# Shaping a Minibinder for a Thioredoxin-like Protein

A tryptophan, the largest of the side chains, lies on a helix in the binding site of this thioredoxin-like protein, which mixes hydrophobic and charged residues. A 90-residue helical minibinder was varied against it. No binder here was made or tested; every structure and binding effect is a prediction.

Target sequence: MSYMLPHLHNGWQVDQAILSEEDRVLVIRFGHDWDPTCMKMDEVLYSVAEKVKNFAVIYLVDITAVPDFNKMYELYDPCTVMFFFRNKHIMIDLGTGNNNKINWTMEDKQEMIDIVETVYRGARKGRGLVVSPKDYSTKYRY

Starting binder: MSEEEREELRRQIIEELKEIRELLKEIRKIQPGSEEEKLFQRHLKYLIEDLEDEDVSLEFVLNNLIIFRQIVKRYLAFLREQREEEEEEQ

The predicted pose of the binder on its target:
Amino acid sequence: MSYMLPHLHNGWQVDQAILSEEDRVLVIRFGHDWDPTCMKMDEVLYSVAEKVKNFAVIYLVDITAVPDFNKMYELYDPCTVMFFFRNKHIMIDLGTGNNNKINWTMEDKQEMIDIVETVYRGARKGRGLVVSPKDYSTKYRY
Amino acid sequence: MSEEEREELRRQIIEELKEIRELLKEIRKIQPGSEEEKLFQRHLKYLIEDLEDEDVSLEFVLNNLIIFRQIVKRYLAFLREQREEEEEEQ
Repeated sequence: MSYMLPHLHNGWQVDQAILSEEDRVLVIRFGHDWDPTCMKMDEVLYSVAEKVKNFAVIYLVDITAVPDFNKMYELYDPCTVMFFFRNKHIMIDLGTGNNNKINWTMEDKQEMIDIVETVYRGARKGRGLVVSPKDYSTKYRY
Repeated sequence: MSEEEREELRRQIIEELKEIRELLKEIRKIQPGSEEEKLFQRHLKYLIEDLEDEDVSLEFVLNNLIIFRQIVKRYLAFLREQREEEEEEQ
């Protein structure tokens, strides 16, 4: 469902999206719409977008068309999901050893909702690192 | 964290703030009173408020300031490129 989610087409649009949301979590999926891993992730993100709209907004970014962030965020995986709040990158401890991003396919809609809500609640309290409600260490190691 | 490490982070934070303020000054010269400058000032305020929160680490504040400086720098570069294109068309 990648075509149903809004896209950011250059580094300036990404910067503006990060800055424009002063009260909601910005969820960015970096990758490609044609990548099978991204397709699975985007289906989940689309399915939850309405349910989380009061505290999050979701954008897609093509990492070839918008290479500006690739080195900084080490966007070398096929699919990467990152969280921002008030222009701050919010980390989440998933138990995987990589707190900066989700770089694997999360297929469960409720798990995604729980993660986004956890990020929102922690970021509003000024936290730069939150702890995932579910531990992914035994399934998804970085 | 040692007190020496904390002092180093504070020095880096101060330097980042100086850099950001200089970039915003340059943007103001090109676009005085713009909505974009007002947006940048609000976000800088959010980042500075984290310095007063004892639950927020200095490393987190520094990293977010570095990210913000890059955002402001990209915007300034965009503005300068746009002006160069206008001058070439004249």

Each trial was built on and compared with the template, the best design up to that point. All swaps were in the binder.

## Trial 1

Val56Ser + Gln70Val + Arg74His was computed to be unfavorable, and the template stood. Val56 had only grazed target Gly126, Gln70 had rested on target Met72, and Arg74 had paired with target Asp15 while lying against Phe69. The variant could not be placed reliably. Histidine, shorter than arginine and mostly neutral, may have failed to replace the salt bridge, but no swap was isolated.

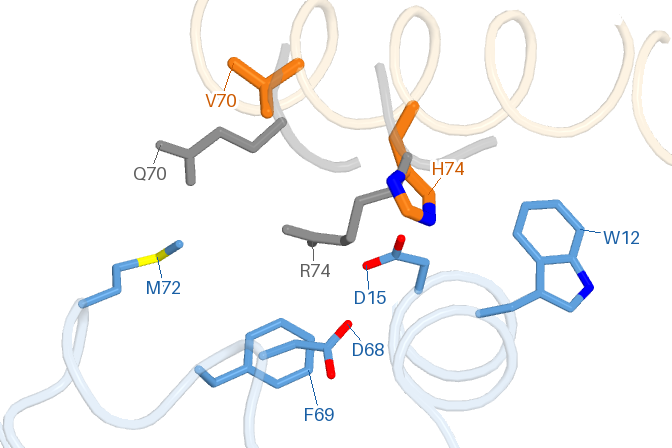
Arg74His and Gln70Val near target Asp15, Phe69 and Met72, with old side chains gray, new ones orange and target residues blue. Each close-up shows one of several predicted models, with close polar atoms joined by dashes; the discussion ignores those that don't recur across predictions.

## Trial 2

With Asn63His, the binder was predicted to bind more tightly, and it became the template. On the binder's third helix, Asn63 had found no lasting partner, whereas histidine hydrogen-bonded to target His89. The longer polar side chain probably bridged a gap.

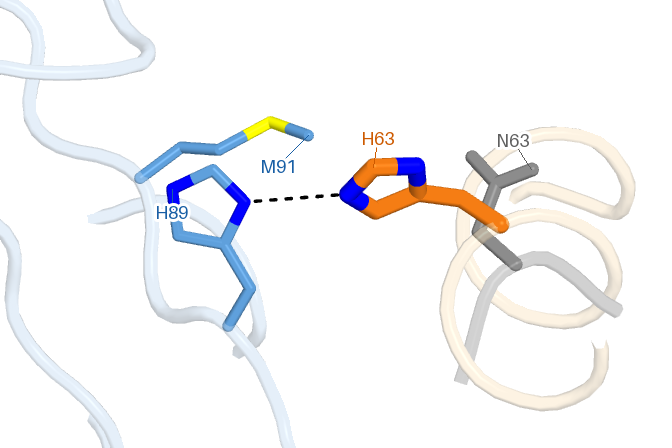
Asn63His beside target His89 and Met91.

## Trial 3

Arg74Leu was computed to be strongly unfavorable and was discarded. Arginine had offered a positive charge to target Asp15 and packing to Phe69; with leucine, no dependable pose emerged. This single swap suggested that hydrophobic bulk could not stand in for charge and reach.

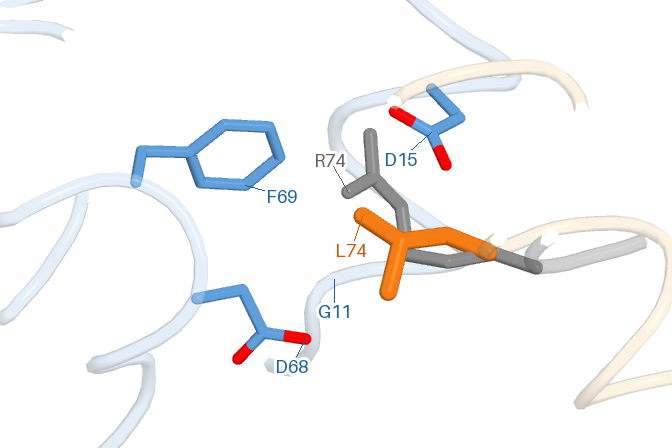
Arg74Leu with target Gly11, Asp15, Asp68 and Phe69.

## Trial 4

The His43Ile variant was predicted to bind more weakly and was set aside. From the second helix, His43 had hydrogen-bonded to the backbone of target Leu19 and touched Leu19, Arg86 and Asn87. Isoleucine, whose side chain cannot hydrogen-bond, kept only Asn87. Binder Leu39 and Tyr46 also lost contacts, and new packing by His63 and Arg74 apparently did not compensate.

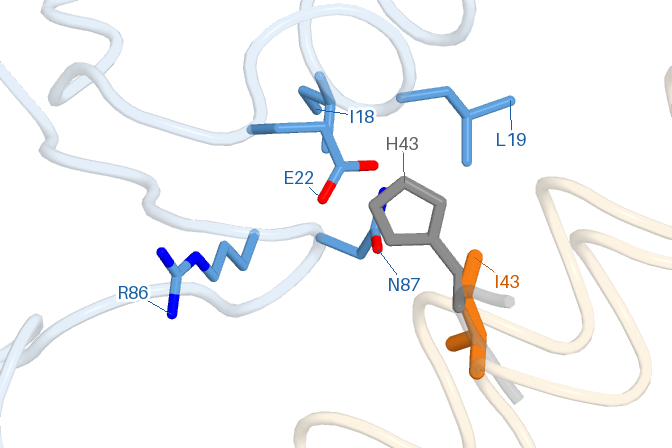
His43Ile among target Leu19, Arg86 and Asn87.

## Trial 5

Phe68Tyr + Ile71Trp was computed to be very unfavorable, leaving the template in place. On the third helix, Phe68 had lain at the fringe of target Leu19 and Asn87, and Ile71 against target Asp15 and Leu19. Both swaps added bulk, so crowding might explain why the variant had no credible pose.

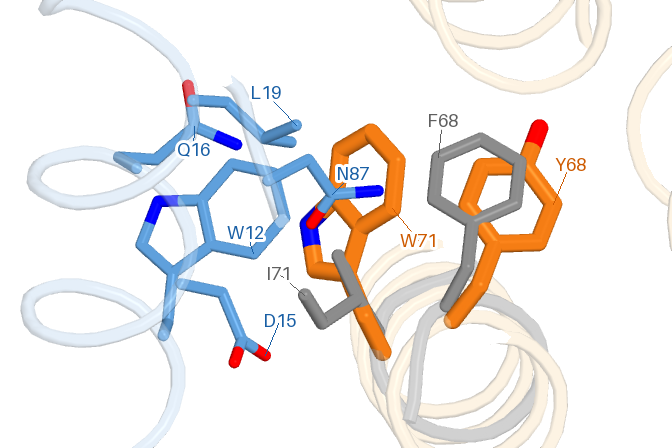
Ile71Trp and Phe68Tyr facing target Asp15, Leu19 and Asn87.

## Trial 6

For Arg42Gln + His43Val, the prediction was weaker binding, so neither swap was kept. Glutamine gave up Arg42's salt bridge to target Glu22. Valine, like isoleucine, touched only target Asn87 and lost the bond to the Leu19 backbone. Either loss could have mattered.

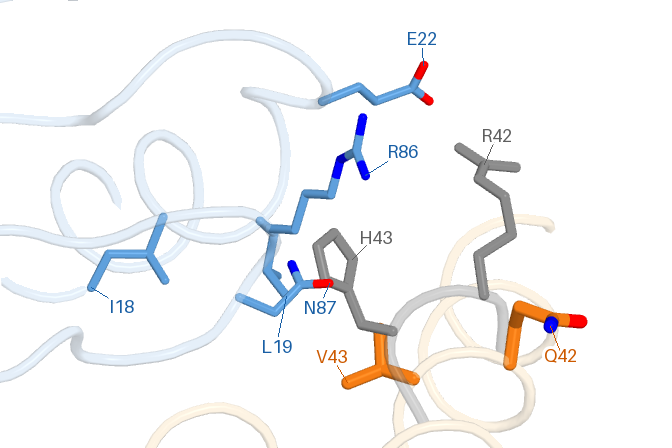
His43Val and Arg42Gln near target Leu19, Glu22 and Asn87.

## Trial 7

His43Asn + Ile67Leu + Ile71Ala was computed to be favorable, and all three entered the template. Unlike the hydrophobic replacements, asparagine preserved the hydrogen bond to target Leu19's backbone. Leu67 covered target Met72 and Tyr73 as isoleucine had, while Ala71 kept target Asp15 but released Leu19. Binder Phe68 settled onto Leu19, and Arg74 reached target Gly11 and Asp68. Smaller side chains may have allowed a closer fit, though the credit could not be divided.

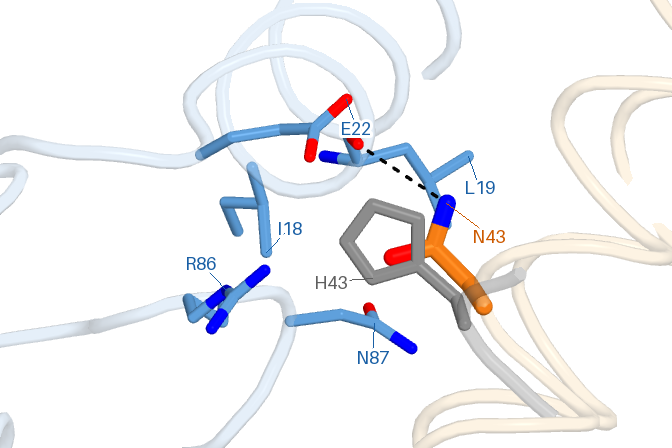
His43Asn beside target Leu19, Arg86 and Asn87.

## Trial 8

Glu36Gln gave a binder predicted to bind more tightly, and the template took it up. On the second helix, glutamate had lain against target Trp12; glutamine only brushed target Gln16 and Leu19. Elsewhere, binder His63 gained a hydrogen bond to target Tyr73, and Leu67 met Phe69. Removing a negative charge from a region containing target Asp15 may have helped.

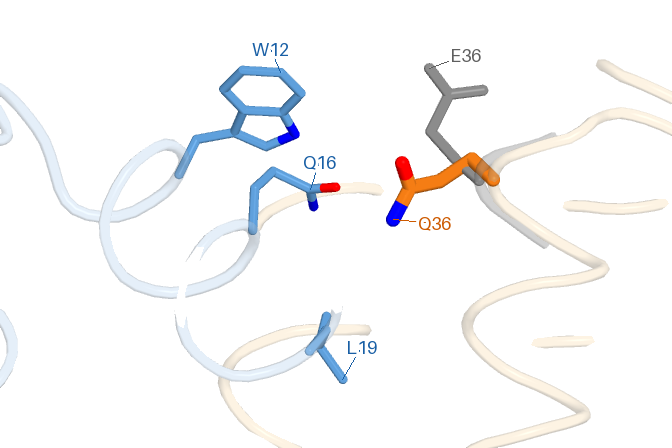
Glu36Gln with target Trp12, Gln16 and Leu19.

## Trial 9

Ser34Thr + Tyr46Ile was computed to be favorable and was carried forward. Loop position 34 had no steady partner before or after. Isoleucine surrendered Tyr46's hydrogen bond to target Glu22 and merely skimmed Arg86 and Lys88, while binder Tyr75 came to rest on target Trp12. These contacts did not clearly explain the gain.

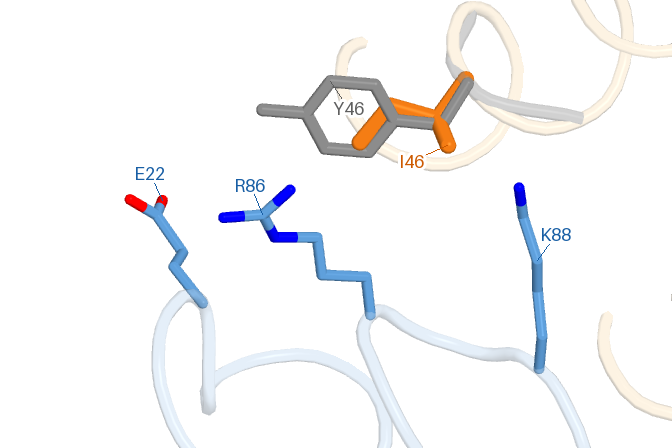
Tyr46Ile near target Glu22, Arg86 and Lys88.

## Trial 10

Arg42Met + Asn43His was predicted to bind much more weakly, and the template held. Histidine reproduced asparagine's contacts, but uncharged methionine lost the salt bridge to target Glu22, and binder Leu67 slipped off target Phe69 and Met72. The missing charge was the likelier cause, although it was not tested alone.

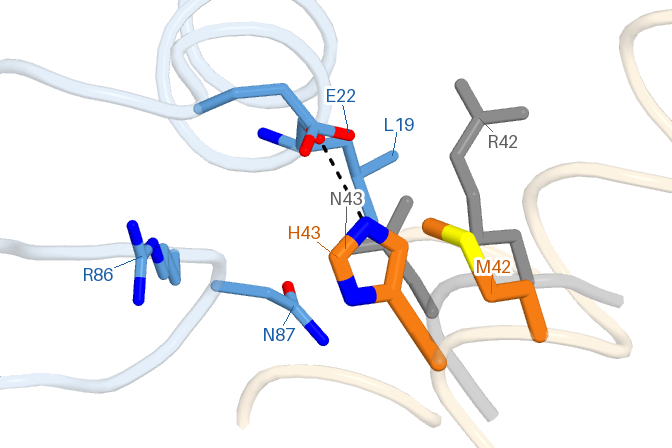
Asn43His and Arg42Met with target Leu19, Glu22 and Asn87.

## Trial 11

The combination Gln36Trp + Leu39His + Phe60Leu was computed to be unfavorable and was dropped. In the template, Gln36 now touched target Trp12 and hydrogen-bonded to Gln16; tryptophan did neither. His39 stayed on target Leu19 and picked up a bond to Gln16. Leu60 kept target Gly128 but traded Lys88 for Met91. The new contacts apparently did not offset the losses.

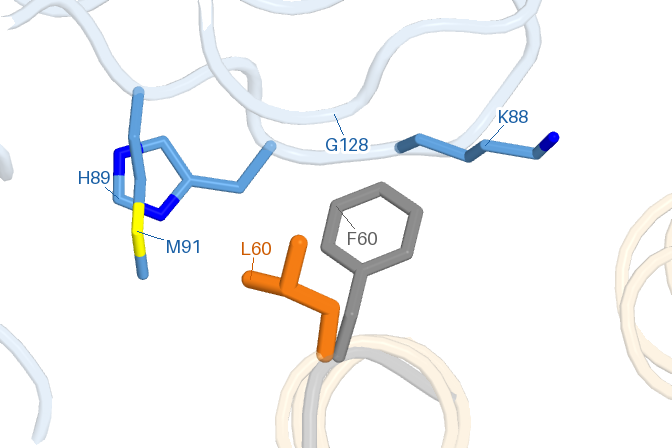
Phe60Leu among target Lys88, Met91 and Gly128.

## Trial 12

Leu39Asn alone was predicted to make the design bind far more weakly, so leucine stayed. From the second helix it had nestled against target Leu19, which the shorter, polar asparagine hardly reached. Binder Arg42 also lost its salt bridge to target Glu22. The leucine pairing probably steadied this stretch of helix.

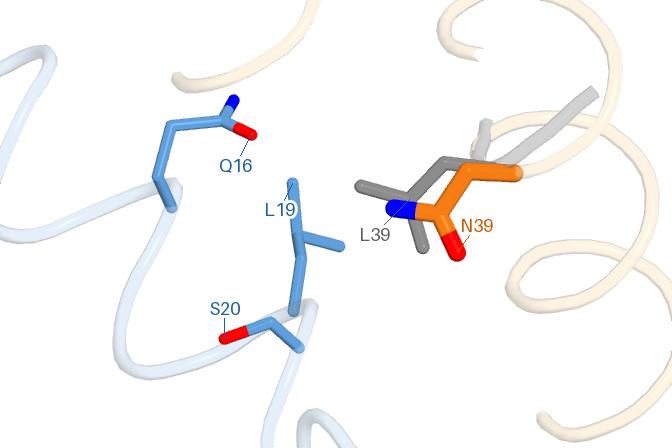
Leu39Asn near target Gln16, Leu19 and Ser20.

## Trial 13

Gln36Thr + Val56Ala was computed to be unfavorable and went no further. Threonine still touched target Trp12 but lacked the hydrogen bond to Gln16, perhaps being too short. Alanine lost Val56's faint contact with target Gly126, and binder His63 switched from target Tyr73 to His89. Neither swap could be blamed alone.

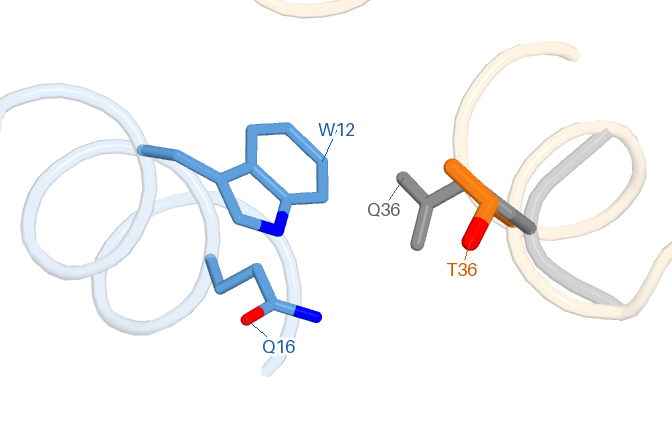
Gln36Thr beside target Trp12 and Gln16.

## Trial 14

With Leu67Glu + Arg74Phe, the design was predicted to bind much more weakly, and the template was retained. Leu67 had sat among target Phe69, Met72 and Phe84, a hydrophobic patch where a charge would be costly to bury. Arg74 had formed salt bridges with target Asp15 and Asp68, which phenylalanine cannot do. No trustworthy pose was found, and either swap might have sufficed.

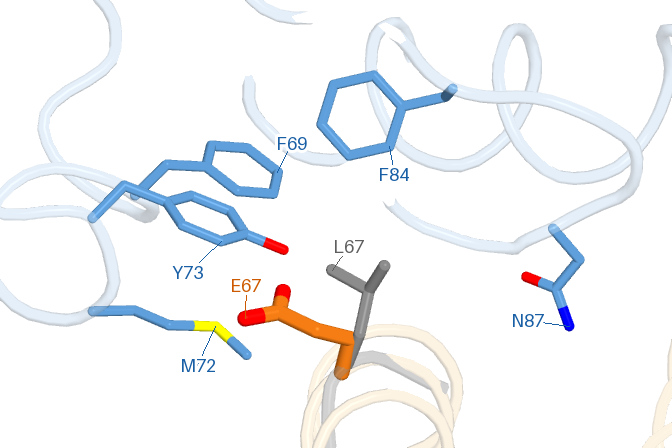
Leu67Glu, laid onto the earlier design's pose, with target Phe69, Met72 and Phe84.

## Trial 15

Asp53Asn + Phe78Leu was computed to be favorable, and both joined the template. Neither original residue had held a steady contact. In a binder loop, Asn53 hydrogen-bonded to the backbone of target Gly126, plausibly through the amide donor that aspartate lacks. On the third helix, Leu78 lay against target Trp12. Either or both could have contributed.

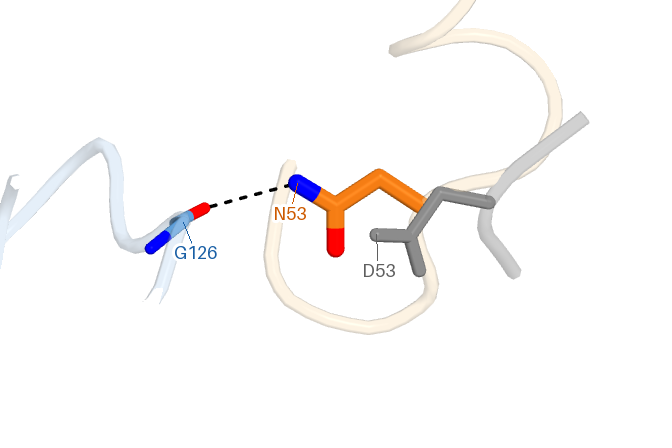
Asp53Asn next to target Gly126.

## Trial 16

Phe68Ile was predicted to make the design bind far more weakly and was rejected. Phenylalanine had rested on target Leu19, and with isoleucine the binder could not be positioned convincingly. Both are hydrophobic, so the ring's shape and reach probably mattered, for the contact or for the binder's own packing.

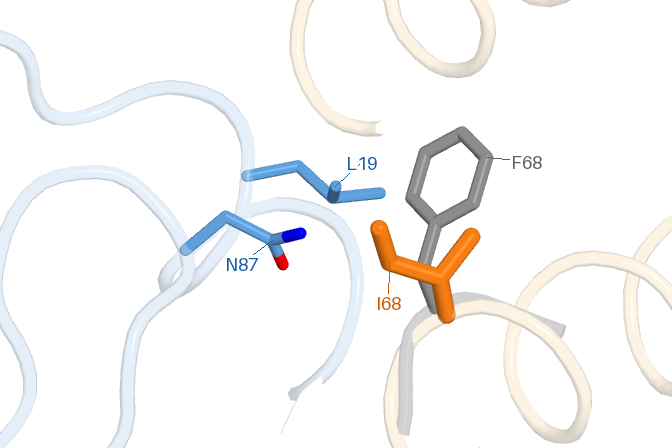
Phe68Ile with target Leu19 and Asn87.

## The overall best design

The best design came from trial 15 and carried Ser34Thr + Glu36Gln + His43Asn + Tyr46Ile + Asp53Asn + Asn63His + Ile67Leu + Ile71Ala + Phe78Leu. It was predicted to bind far more tightly than the starting binder, with a confidently modelled interface.

Final binder: MSEEEREELRRQIIEELKEIRELLKEIRKIQPGTEQEKLFQRNLKILIEDLENEDVSLEFVLHNLILFRQAVKRYLALLREQREEEEEEQ

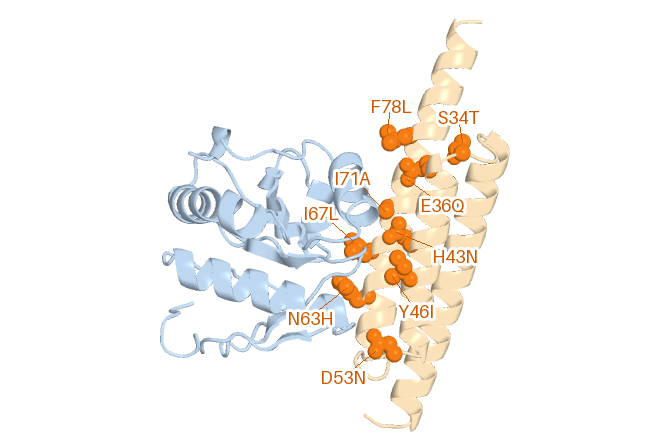
The whole final complex, with the target pale blue, the binder pale orange and side chains that differ from the start as orange spheres.

## What this target wants

The predictions favored surrounding target Leu19 with binder Leu39, Phe40 and Phe68, and offering its backbone a hydrogen bond from asparagine or histidine at binder position 43. They also favored charge pairing: binder Arg74 with target Asp15 and Asp68, and, less directly tested, Arg42 with Glu22. Binder Asp50 paired with target Lys88 but was never varied.

Hydrophobic side chains suited binder position 67, against target Phe69, Met72 and Phe84, and positions 75 and 78, against Trp12. Neutral polar residues suited the edges: binder Gln36 by target Gln16, His63 by Tyr73 and Asn53 by Gly126.

The clearest things to avoid in the binder, each predicted from a single swap, were leucine at 74, asparagine at 39, and isoleucine at 43 or 68. Combined swaps also cautioned against losing the charge at 42, adding charge at 67 or adding bulk at 71.